Mutating a nanobody against Immunity protein 51

Target, Immunity protein 51 from Actinomycetes (possibly one domain of it): MDGVEVAEIAPGEYSLSLAAGTTDVDDVISELGHEPNGYFWEGIVELLVRSEAPTLEGRFSSDPEAGAFYATSTDRNALDDLAVLLHAVAADGHRLRRLVKFAEANGFEFDD

Starting nanobody (VHH): EVQLVESGGGLVQAGGSLRLSCVASGITISDYALAWYRQPPGNERDWVATILLHSPSYADSVKGRFTVSRDNAKNTLYLQMNSLEPEDTATYYCWDIQNNIWGQGTLVTVSS

In silico complex, binder last:
Amino acid sequence: MDGVEVAEIAPGEYSLSLAAGTTDVDDVISELGHEPNGYFWEGIVELLVRSEAPTLEGRFSSDPEAGAFYATSTDRNALDDLAVLLHAVAADGHRLRRLVKFAEANGFEFDD
Amino acid sequence: EVQLVESGGGLVQAGGSLRLSCVASGITISDYALAWYRQPPGNERDWVATILLHSPSYADSVKGRFTVSRDNAKNTLYLQMNSLEPEDTATYYCWDIQNNIWGQGTLVTVSS
């Protein structure tokens, strides 16, 4: 899964990372008027949890940066589940476009 | 080529139970995030349940009544629906989140 990785960073502590600005959907993000940075991807993660995976709420901490999105947790399973959802969006510009349109129709504001 | 085929819909009385099946080909179902959506007559598709690699999620309206599960030997996703209500009447679709592939749907009608 290019761009989305889960790794153990200390015993029992895990990190999910997505390198912003290097995904197959960066051009779509820019076309939609957004910046392909970690803050944009934090917004995508929030939307995915709200709309399709509420079981993940509260099971990781987000740490977005300009160059990357990070999430940390002691719960590897939660990060593995999030990685699958995030990779699907990062690999599919049509999926990304629909998600952003949904967000805008519902007044969601990206911090990008 | 990924294909999803739903079956098991039909007419059932309120309070009854029904199990829907979604048979997959082109993927190994245990490796994929999948979802059930439903479209009530004359309405938009509504999220019902998601099964991730490790965790299921459910819409509030079906929590405690519906259960999503996999049968890896048959490469099939199930939706067990108990305590059915007339408001559950809809065409039910399975969705491969990662490949963005939908099944054709199966109609469930719940009579009072």
């Amino acid at each position: 899964m290019d761009g989305v990785e889960v790794a153990e960073i200390a015993p029992g502590e895990y990190s999910l990372s997505l390198a912003a600005g290097t995904t197959d959907v960066d051009d779509v993000i820019s076309e939609l008027g957004h910046e392909p940075n970690g803050y944009f991807w934090e917004g995508i993660v929030e939307l995915l949890v709200r709309s399709e995976a509420p079981t993940l709420e509260g099971r990781f901490s987000s740490d977005p940066e300009a160059g990357a999105f990070y999430a940390t947790s002691t719960d590897r399973n939660a990060l593995d589940d999030l990685a699958v959802l995030l990779h699907a969006v990062a690999a599919d510009g049509h999926r990304l476009r629909r998600l952003v349109k949904f967000a805008e129709a519902n007044g969601f504001e990206f911090d990008d | 080529e990924v294909q999803l085929v739903e079956s098991g819909g039909g007419l059932v009385q309120a309070g009854g139970s029904l199990r829907l099946s979604c048979v997959a080909s082109g993927i190994t179902i245990s490796d994929y995030a999948l979802a059930w959506y439903r479209q009530p007559p004359g309405n938009e598709r509504d999220w019902v349940a998601t099964i991730l690699l490790h965790s299921p999620s459910y819409a509030d309206s079906v929590k405690g009544r519906f259960t999503v599960s996999r049968d890896n030997a048959k490469n099939t996703l199930y939706l067990q629906m108990n305590s059915l209500e007339p408001e559950d009447t809809a065409t039910y679709y399975c969705w491969d989140i990662q490949n963005n592939i939908w099944g054709q749907g199966t109609l469930v009608t719940v009579s009072s």

The site was mostly helical, with one patch spanning the target's Ser51 to Arg59 and another running from Asn77 to Arg98. The nanobody's CDR2 lay against the target's Glu52 to Leu56 and around Asp81, while its framework Trp47 rested on the target's Glu52 and Pro54. CDR3 reached the target's Glu52, Val84, Leu85 and Arg95. Residues are numbered sequentially along each chain, not by an antibody scheme.

All structures and effects on binding here were computed, so they are plausible estimates and not measurements. Each round mutated the parent, the best nanobody up to that point.

Round 1. S57V was paired with N100R. Ser57 in CDR2 had lain against the target's Ala53, Pro54 and Thr55, hydrogen bonding to the Thr55 backbone, while Asn100 in CDR3 had only grazed the target's Asp92 and Arg98. Predicted affinity decreased sharply, and the parent was kept. The variant could not be placed reliably on the target. Valine lacks serine's hydroxyl and arginine could have repelled the target's Arg98, so either mutation may have been responsible.

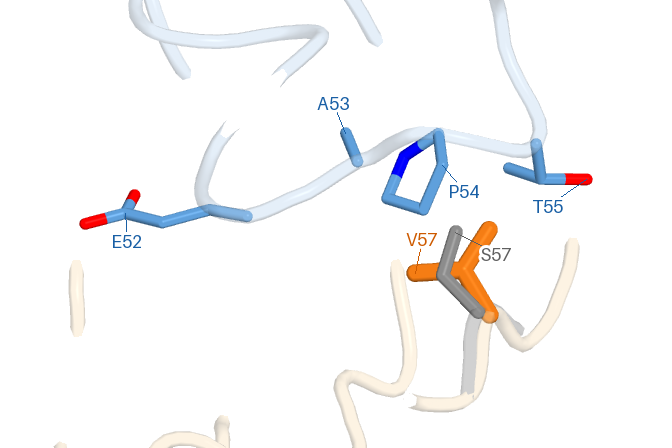
S57V laid onto the parent's pose by the target's Glu52 to Thr55, with the old side chain gray, the new one orange and target residues blue. Only one of the repeated predictions is pictured each time, with dashes for its possible hydrogen bonds; only those that persist from model to model count as bonds in the text.

Round 2. L53P and H54G changed neighboring CDR2 residues. Leu53 had touched the target's Val84, His54 had rested on its Asn77 and Asp81, and the backbone of each had hydrogen bonded to Asp81. The pair brought a large decrease in predicted affinity and was discarded. No dependable binding mode emerged. Glycine removes the histidine ring and loosens the backbone, while proline restricts it, and the combination may have reshaped the loop.

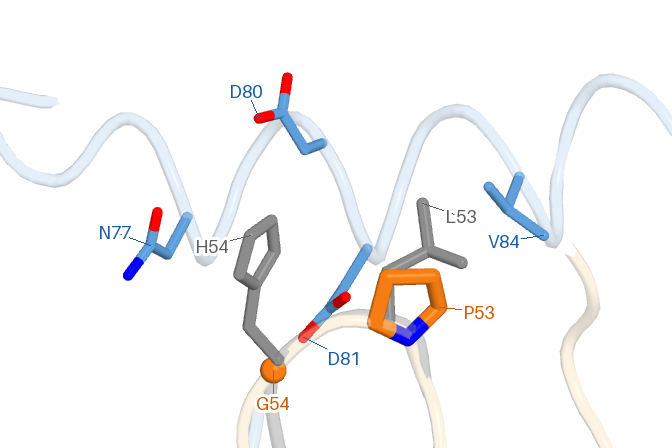
L53P and H54G overlaid on the parent's pose, with the target's Asn77, Asp80, Asp81 and Val84.

Round 3. H54Y replaced the histidine beside the target's Asn77 and Asp81, and I97T replaced a CDR3 isoleucine in contact with the target's Leu85. Predicted affinity decreased, so the parent stayed. Tyr54 preserved the histidine's contacts and, like the binder's Leu53, now reached the target's Asp80. Thr97 left Leu85 and merely brushed the target's Ala88 and Arg95. Losing that hydrophobic contact seemed the likelier cost, although neither mutation was tried alone.

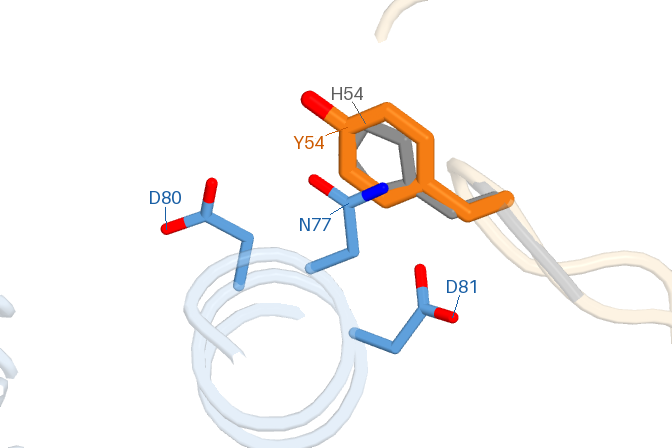
H54Y beside the target's Asn77, Asp80 and Asp81.

Round 4. L53A shortened the leucine on the target's Val84, and N100D put a negative charge on the residue at the fringe of the target's Asp92 and Arg98. Predicted affinity decreased steeply, and the pair was dropped. The complex was too uncertain to read contacts from. Alanine may have covered Val84 too poorly, but this round could not separate that from the effect of the charge.

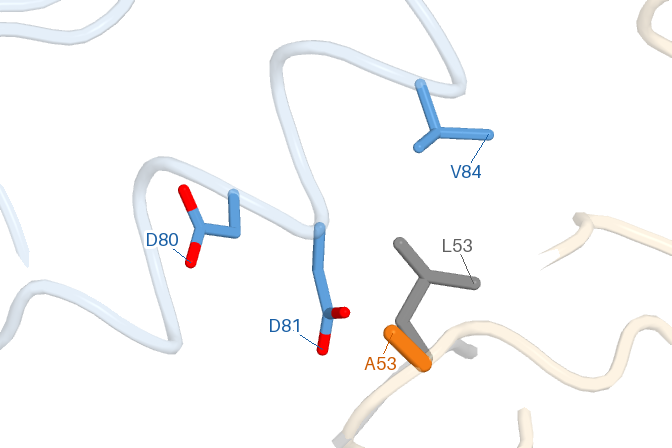
L53A near the target's Asp80, Asp81 and Val84.

Round 5. A33V enlarged a CDR1 alanine that had just reached the target's Val84, while H54Q exchanged the ring against the target's Asn77 and Asp81 for an amide. The parent was retained after a large decrease in predicted affinity. There was no trustworthy pose. Flexible glutamine may have been a poor substitute for a flat ring, or valine may have crowded the neighboring loops.

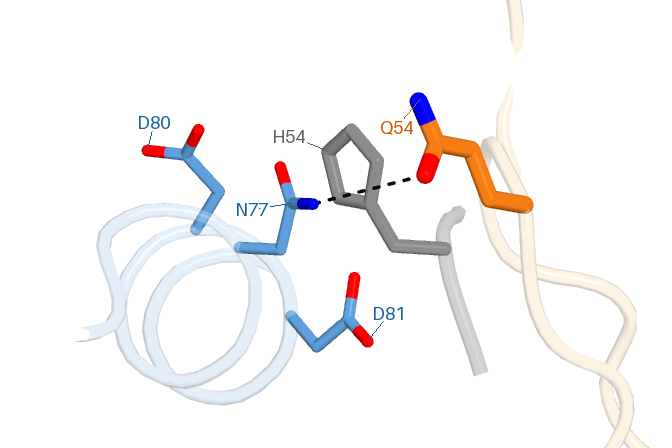
H54Q with the target's Asn77, Asp80 and Asp81.

Round 6. L53I branched the side chain on the target's Val84 closer to the backbone, and N100Y placed an aromatic ring where asparagine had skimmed the target's Asp92 and Arg98. Predicted affinity decreased greatly, and neither was kept. The nanobody had no well-defined placement. Isoleucine is about as hydrophobic as leucine, so any cost at position 53 probably came from shape; tyrosine's bulk was another possible cause.

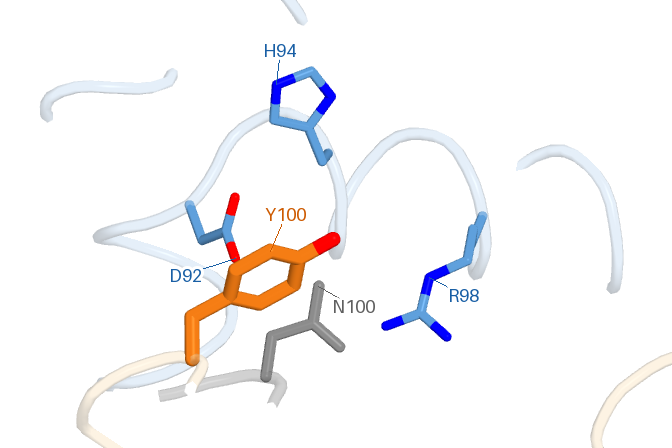
N100Y near the target's Asp92, His94 and Arg98.

Round 7. L53Y and S55K both added bulk to CDR2. Leu53 had met the target's Val84 and Asp81; Ser55 had touched the target's Thr55 and hydrogen bonded to its Arg59 and Asp81. A steep decrease in predicted affinity left the parent in place. No credible pose was found. Lysine might seem suited to Asp81, but it would also bring a long, positive side chain near Arg59, where a small hydroxyl had fitted.

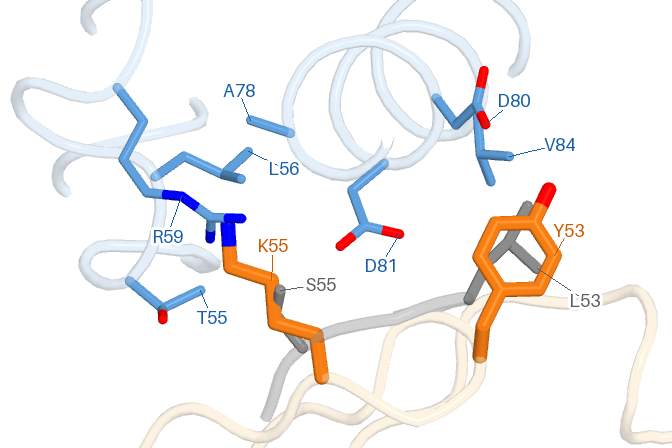
L53Y and S55K superimposed on the parent's pose, with target residues including Thr55, Arg59, Asp81 and Val84.

Round 8. H54K put a positive charge in place of the ring on the target's Asn77 and Asp81, and S57T added a methyl group to the serine bonded to the target's Thr55 backbone. Predicted affinity decreased heavily, and the variant was set aside. Its position on the target was unresolved. Threonine retains a hydroxyl, so the trouble may have been tight space at position 57, the missing ring at 54, or both.

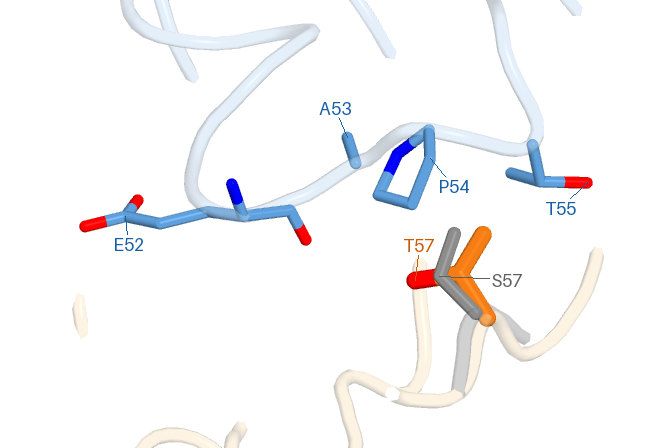
S57T laid onto the parent's pose by the target's Glu52 to Thr55.

Round 9. W95M and N100T both fell in CDR3. Trp95 had leaned on the target's Glu52 and Arg95, and Asn100 had made only glancing contact with its Asp92 and Arg98. Predicted affinity was essentially unchanged, and the parent was kept. Met95 hardly reached the target's Arg95, whereas Thr100 hydrogen bonded to Asp92. The new bond may have offset the lost packing, or neither change mattered much.

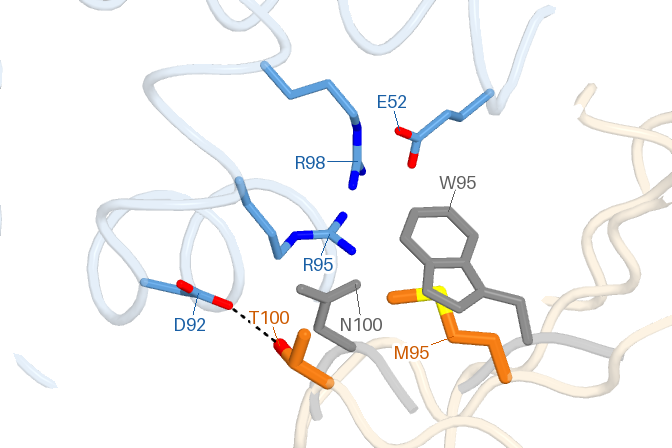
W95M and N100T with the target's Glu52, Asp92, Arg95 and Arg98.

Round 10. S57H put a ring in place of the serine nestled against the target's Ala53 to Thr55, and I97K put a charge in place of the isoleucine on the target's Leu85. The result was a large decrease in predicted affinity, and the parent stood. No reliable complex was obtained. Histidine may have been too large, and lysine would be a poor partner for a leucine, especially with the target's Arg95 nearby.

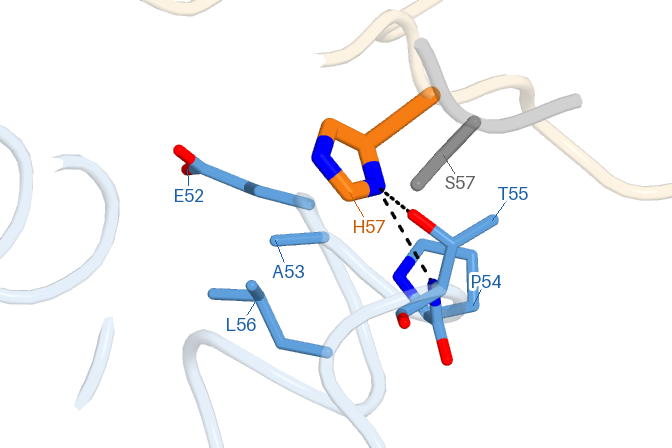
S57H beside the target's Glu52 to Leu56.

Round 11. T50H and S57A altered CDR2 residues that had hydrogen bonded to the target's backbone, Thr50 at Glu52 and Ser57 at Thr55. Predicted affinity decreased drastically, and both were rejected. The binding mode was uncertain. Each mutation removed a hydroxyl. Since alanine could hardly cause crowding, the results at position 57 suggested a need for both the hydroxyl and the small size, though a second mutation always clouded the comparison.

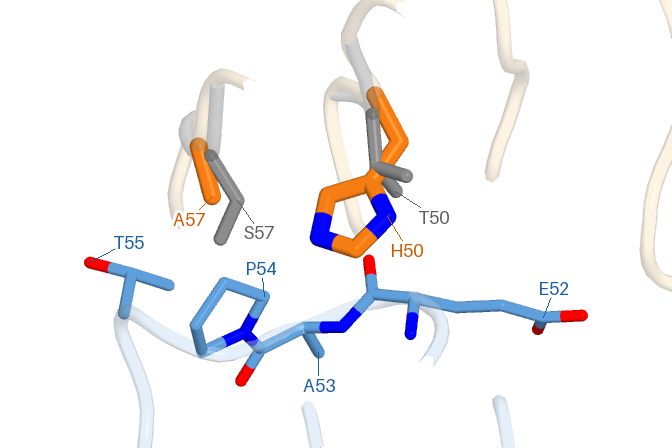
T50H and S57A overlaid on the parent's pose, with the target's Glu52 to Thr55.

Round 12. T50D made the partner of the target's Glu52 backbone acidic, and H54W enlarged the ring on the target's Asn77 and Asp81. With predicted affinity greatly decreased, the parent remained. The variant found no convincing pose. Aspartate cannot normally donate a hydrogen bond as threonine does, and it may have repelled Glu52. Tryptophan may also have overfilled a spot that had accommodated tyrosine.

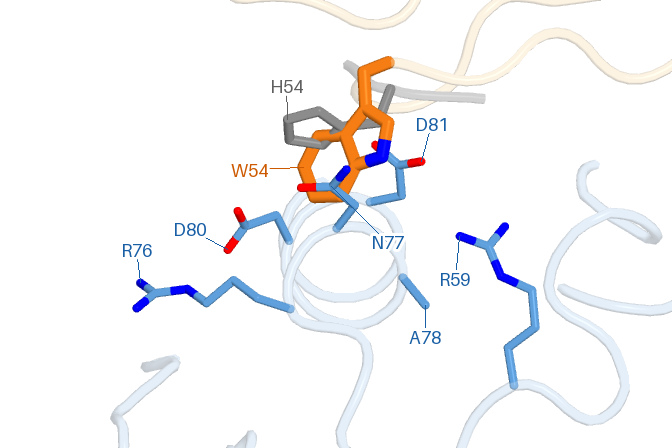
H54W placed on the parent's pose, with target residues including Arg59, Asn77, Asp80 and Asp81.

Round 13. S30A changed a CDR1 serine with no lasting target contact, and N100D changed the asparagine loosely adjoining the target's Asp92 and Arg98. Predicted affinity increased, and this variant became the parent. Ala30 stayed clear of the target. Asp100 formed a salt bridge with the target's Arg98 and lay against its Arg95, despite the like charge of Asp92 close by. The arginines probably outweighed that repulsion, although a contribution from S30A could not be excluded. In hindsight, L53A became the stronger suspect in round 4.

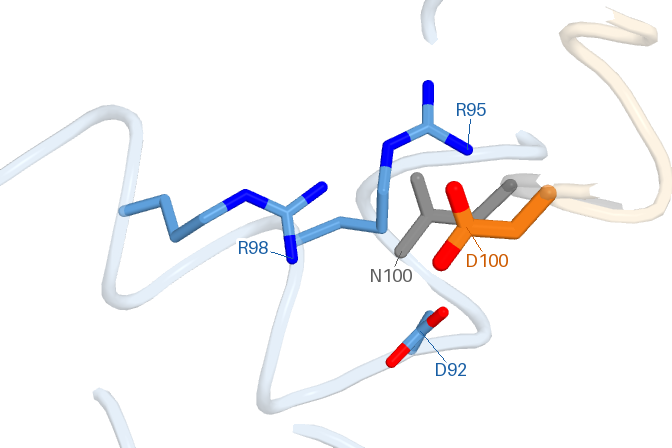
N100D among the target's Asp92, Arg95 and Arg98.

Round 14. I29V and Q98N each trimmed a side chain by one carbon. Ile29 in CDR1 had no persistent target contact, while Gln98 in CDR3 had rested on the target's Val84. Predicted affinity decreased, and the new parent was kept. Val29 remained off the interface, and Asn98 only brushed the target's Val84, His87 and Ala88. The binder's Ile97 also lost a backbone hydrogen bond that it had made to the target's Arg95 in the parent. Asparagine was perhaps too short to hold CDR3 in position.

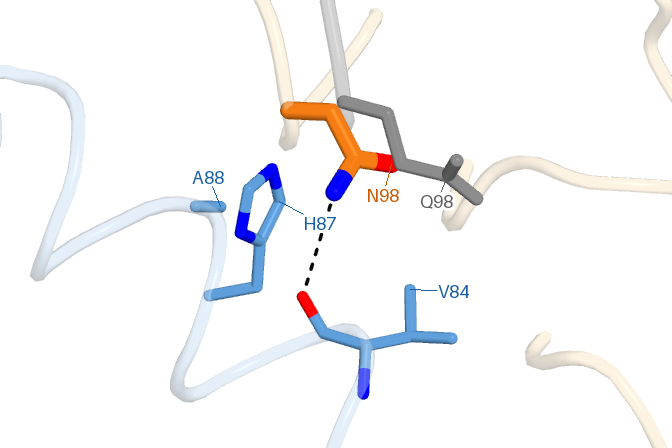
Q98N near the target's Val84, His87 and Ala88.

Round 15. T50E replaced the threonine bonded to the target's Glu52 backbone, and Q98M replaced the glutamine on the target's Val84. Predicted affinity decreased sharply, so neither was carried forward. The nanobody shifted, with Glu50 forming a salt bridge to the target's Arg95 and Met98 losing steady contact. The binder's Ala33 now met the target's Val84, and its Tyr37 touched and hydrogen bonded to the target's Asp92. However, the binder's Trp47, Leu52 and Ser55 came away from the target's Pro54, Leu56 and Thr55, respectively. The new contacts apparently could not compensate for the displaced ones.

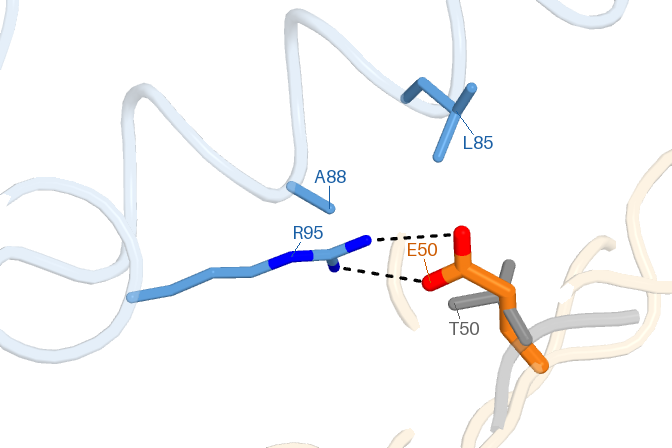
T50E, with the old binder laid onto the new pose, by the target's Leu85, Ala88 and Arg95.

Round 16. L52S and S55A both shrank CDR2 side chains. Leu52 had sat among the target's Leu56, Asp81 and Leu85, and Ser55 had touched the target's Thr55 and hydrogen bonded to its Arg59 and Asp81. A large decrease in predicted affinity ruled the pair out. No pose could be trusted. Removing a hydrophobic anchor and a hydroxyl together probably left the middle of the interface with little support.

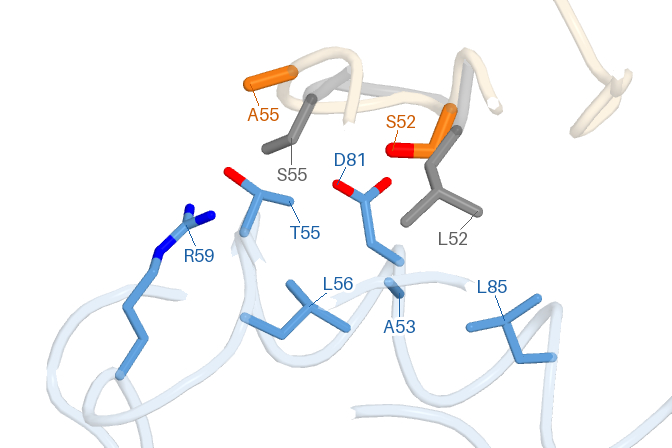
L52S and S55A superimposed on the parent's pose, with target residues including Leu56, Arg59, Asp81 and Leu85.

Round 17. Y58K replaced a CDR2 tyrosine that had grazed the target's Pro54, and D100S removed the acid paired with the target's Arg98. Predicted affinity decreased, and the parent stayed. Lys58 made no lasting contact, and Ser100 traded the salt bridge for a hydrogen bond to the target's Asp92. The binder's Leu53, Ser55 and Ser57 also lost packing on the target's Val84, Thr55 and Ala53, respectively. This fitted a preference for aspartate at position 100, though Y58K may have loosened CDR2.

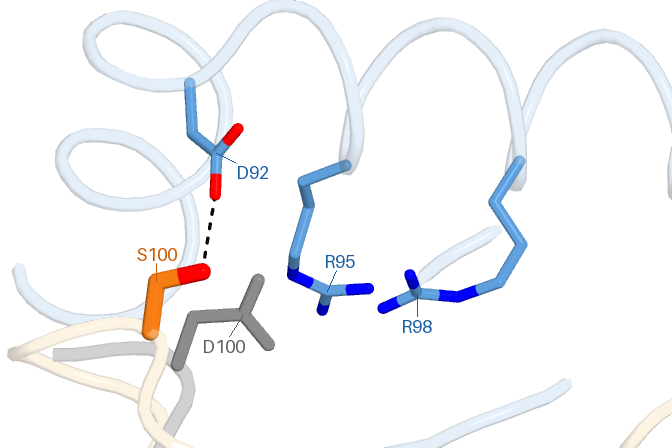
D100S with the target's Asp92, Arg95 and Arg98.

Round 18. W95D exchanged the ring on the target's Glu52 and Arg95 for an acid, and Q98Y put a ring in place of the glutamine on the target's Val84. Predicted affinity decreased, and the variant was dropped. The binder's Asp95 and Asp100 both formed salt bridges with the target's Arg95, which also gained a backbone hydrogen bond from the binder's Asp96 and contact with its Ile97. But Ile97 left the target's Leu85, and Tyr98 lay on the target's His87 and Ala88 instead of Val84. Exposed charge pairs were probably worth less than the hydrophobic packing given up.

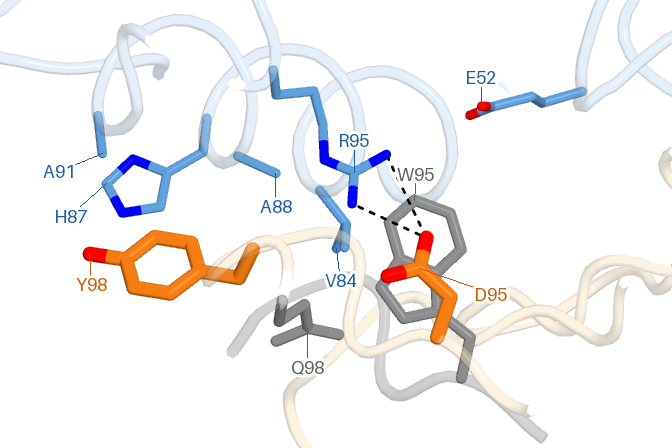
W95D and Q98Y with target residues including Glu52, Val84, His87, Ala88 and Arg95.

Round 19. L53P and P56I put a proline at one CDR2 position and removed it from another. Leu53 had touched the target's Val84 and made a backbone hydrogen bond to Asp81, while the Pro56 backbone had bonded to the target's Thr55. Predicted affinity increased greatly, and the variant became the parent. Pro53 still rested on Val84, but Ile56 only skimmed Thr55, and neither kept its backbone bond. The binder's Leu52 left the target's Leu56, and its Ser55 lost its packing on Thr55 and its bond to Arg59. These losses did not explain the gain; relocating the proline may have favored the loop's bound shape. L53P had fared badly alongside H54G, so its effect seemed to depend on the rest of the design.

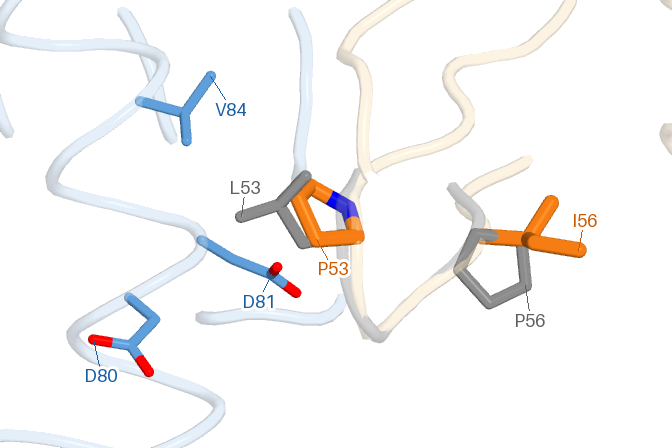
L53P and P56I, with the target's Asp80, Asp81 and Val84.

The best design carried S30A, L53P, P56I and N100D, with a confidently modelled interface and a predicted affinity far above that of the starting nanobody.

Final sequence: EVQLVESGGGLVQAGGSLRLSCVASGITIADYALAWYRQPPGNERDWVATILPHSISYADSVKGRFTVSRDNAKNTLYLQMNSLEPEDTATYYCWDIQNDIWGQGTLVTVSS

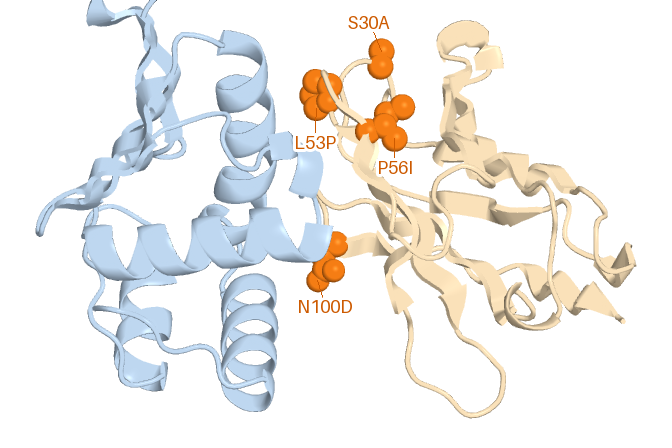
The whole final complex, with the target pale blue, the binder pale orange and side chains that differ from the start as orange spheres.

Because mutations always came in pairs, the preferences of single positions remained inferences. The predictions favored an interface built around CDR2, with small hydroxyl side chains at binder positions 50, 55 and 57, hydrogen bonding to the target's Glu52 backbone, Asp81 and Thr55 backbone, respectively. They favored histidine at 54 against the target's Asn77 and Asp81, where tyrosine was the only substitute to keep a pose, and proline at 53 when paired with isoleucine at 56.

On the target's hydrophobic patch, the predictions favored the binder's Leu52 and Ile97 against Leu85, and its Pro53 and Gln98 against Val84. At the edge, they favored aspartate at binder position 100, facing the target's Arg98. The binder's Trp47 stayed on the target's Glu52 and Pro54 but was never varied, and its Trp95 appeared replaceable by methionine, at least alongside N100T.

The predictions disfavored bulk or charge at the binder's small hydroxyl positions, removal of those hydroxyls, polar replacements for Leu52 or Ile97, and salt bridges gained at the expense of packing on the target's Val84 and Leu85.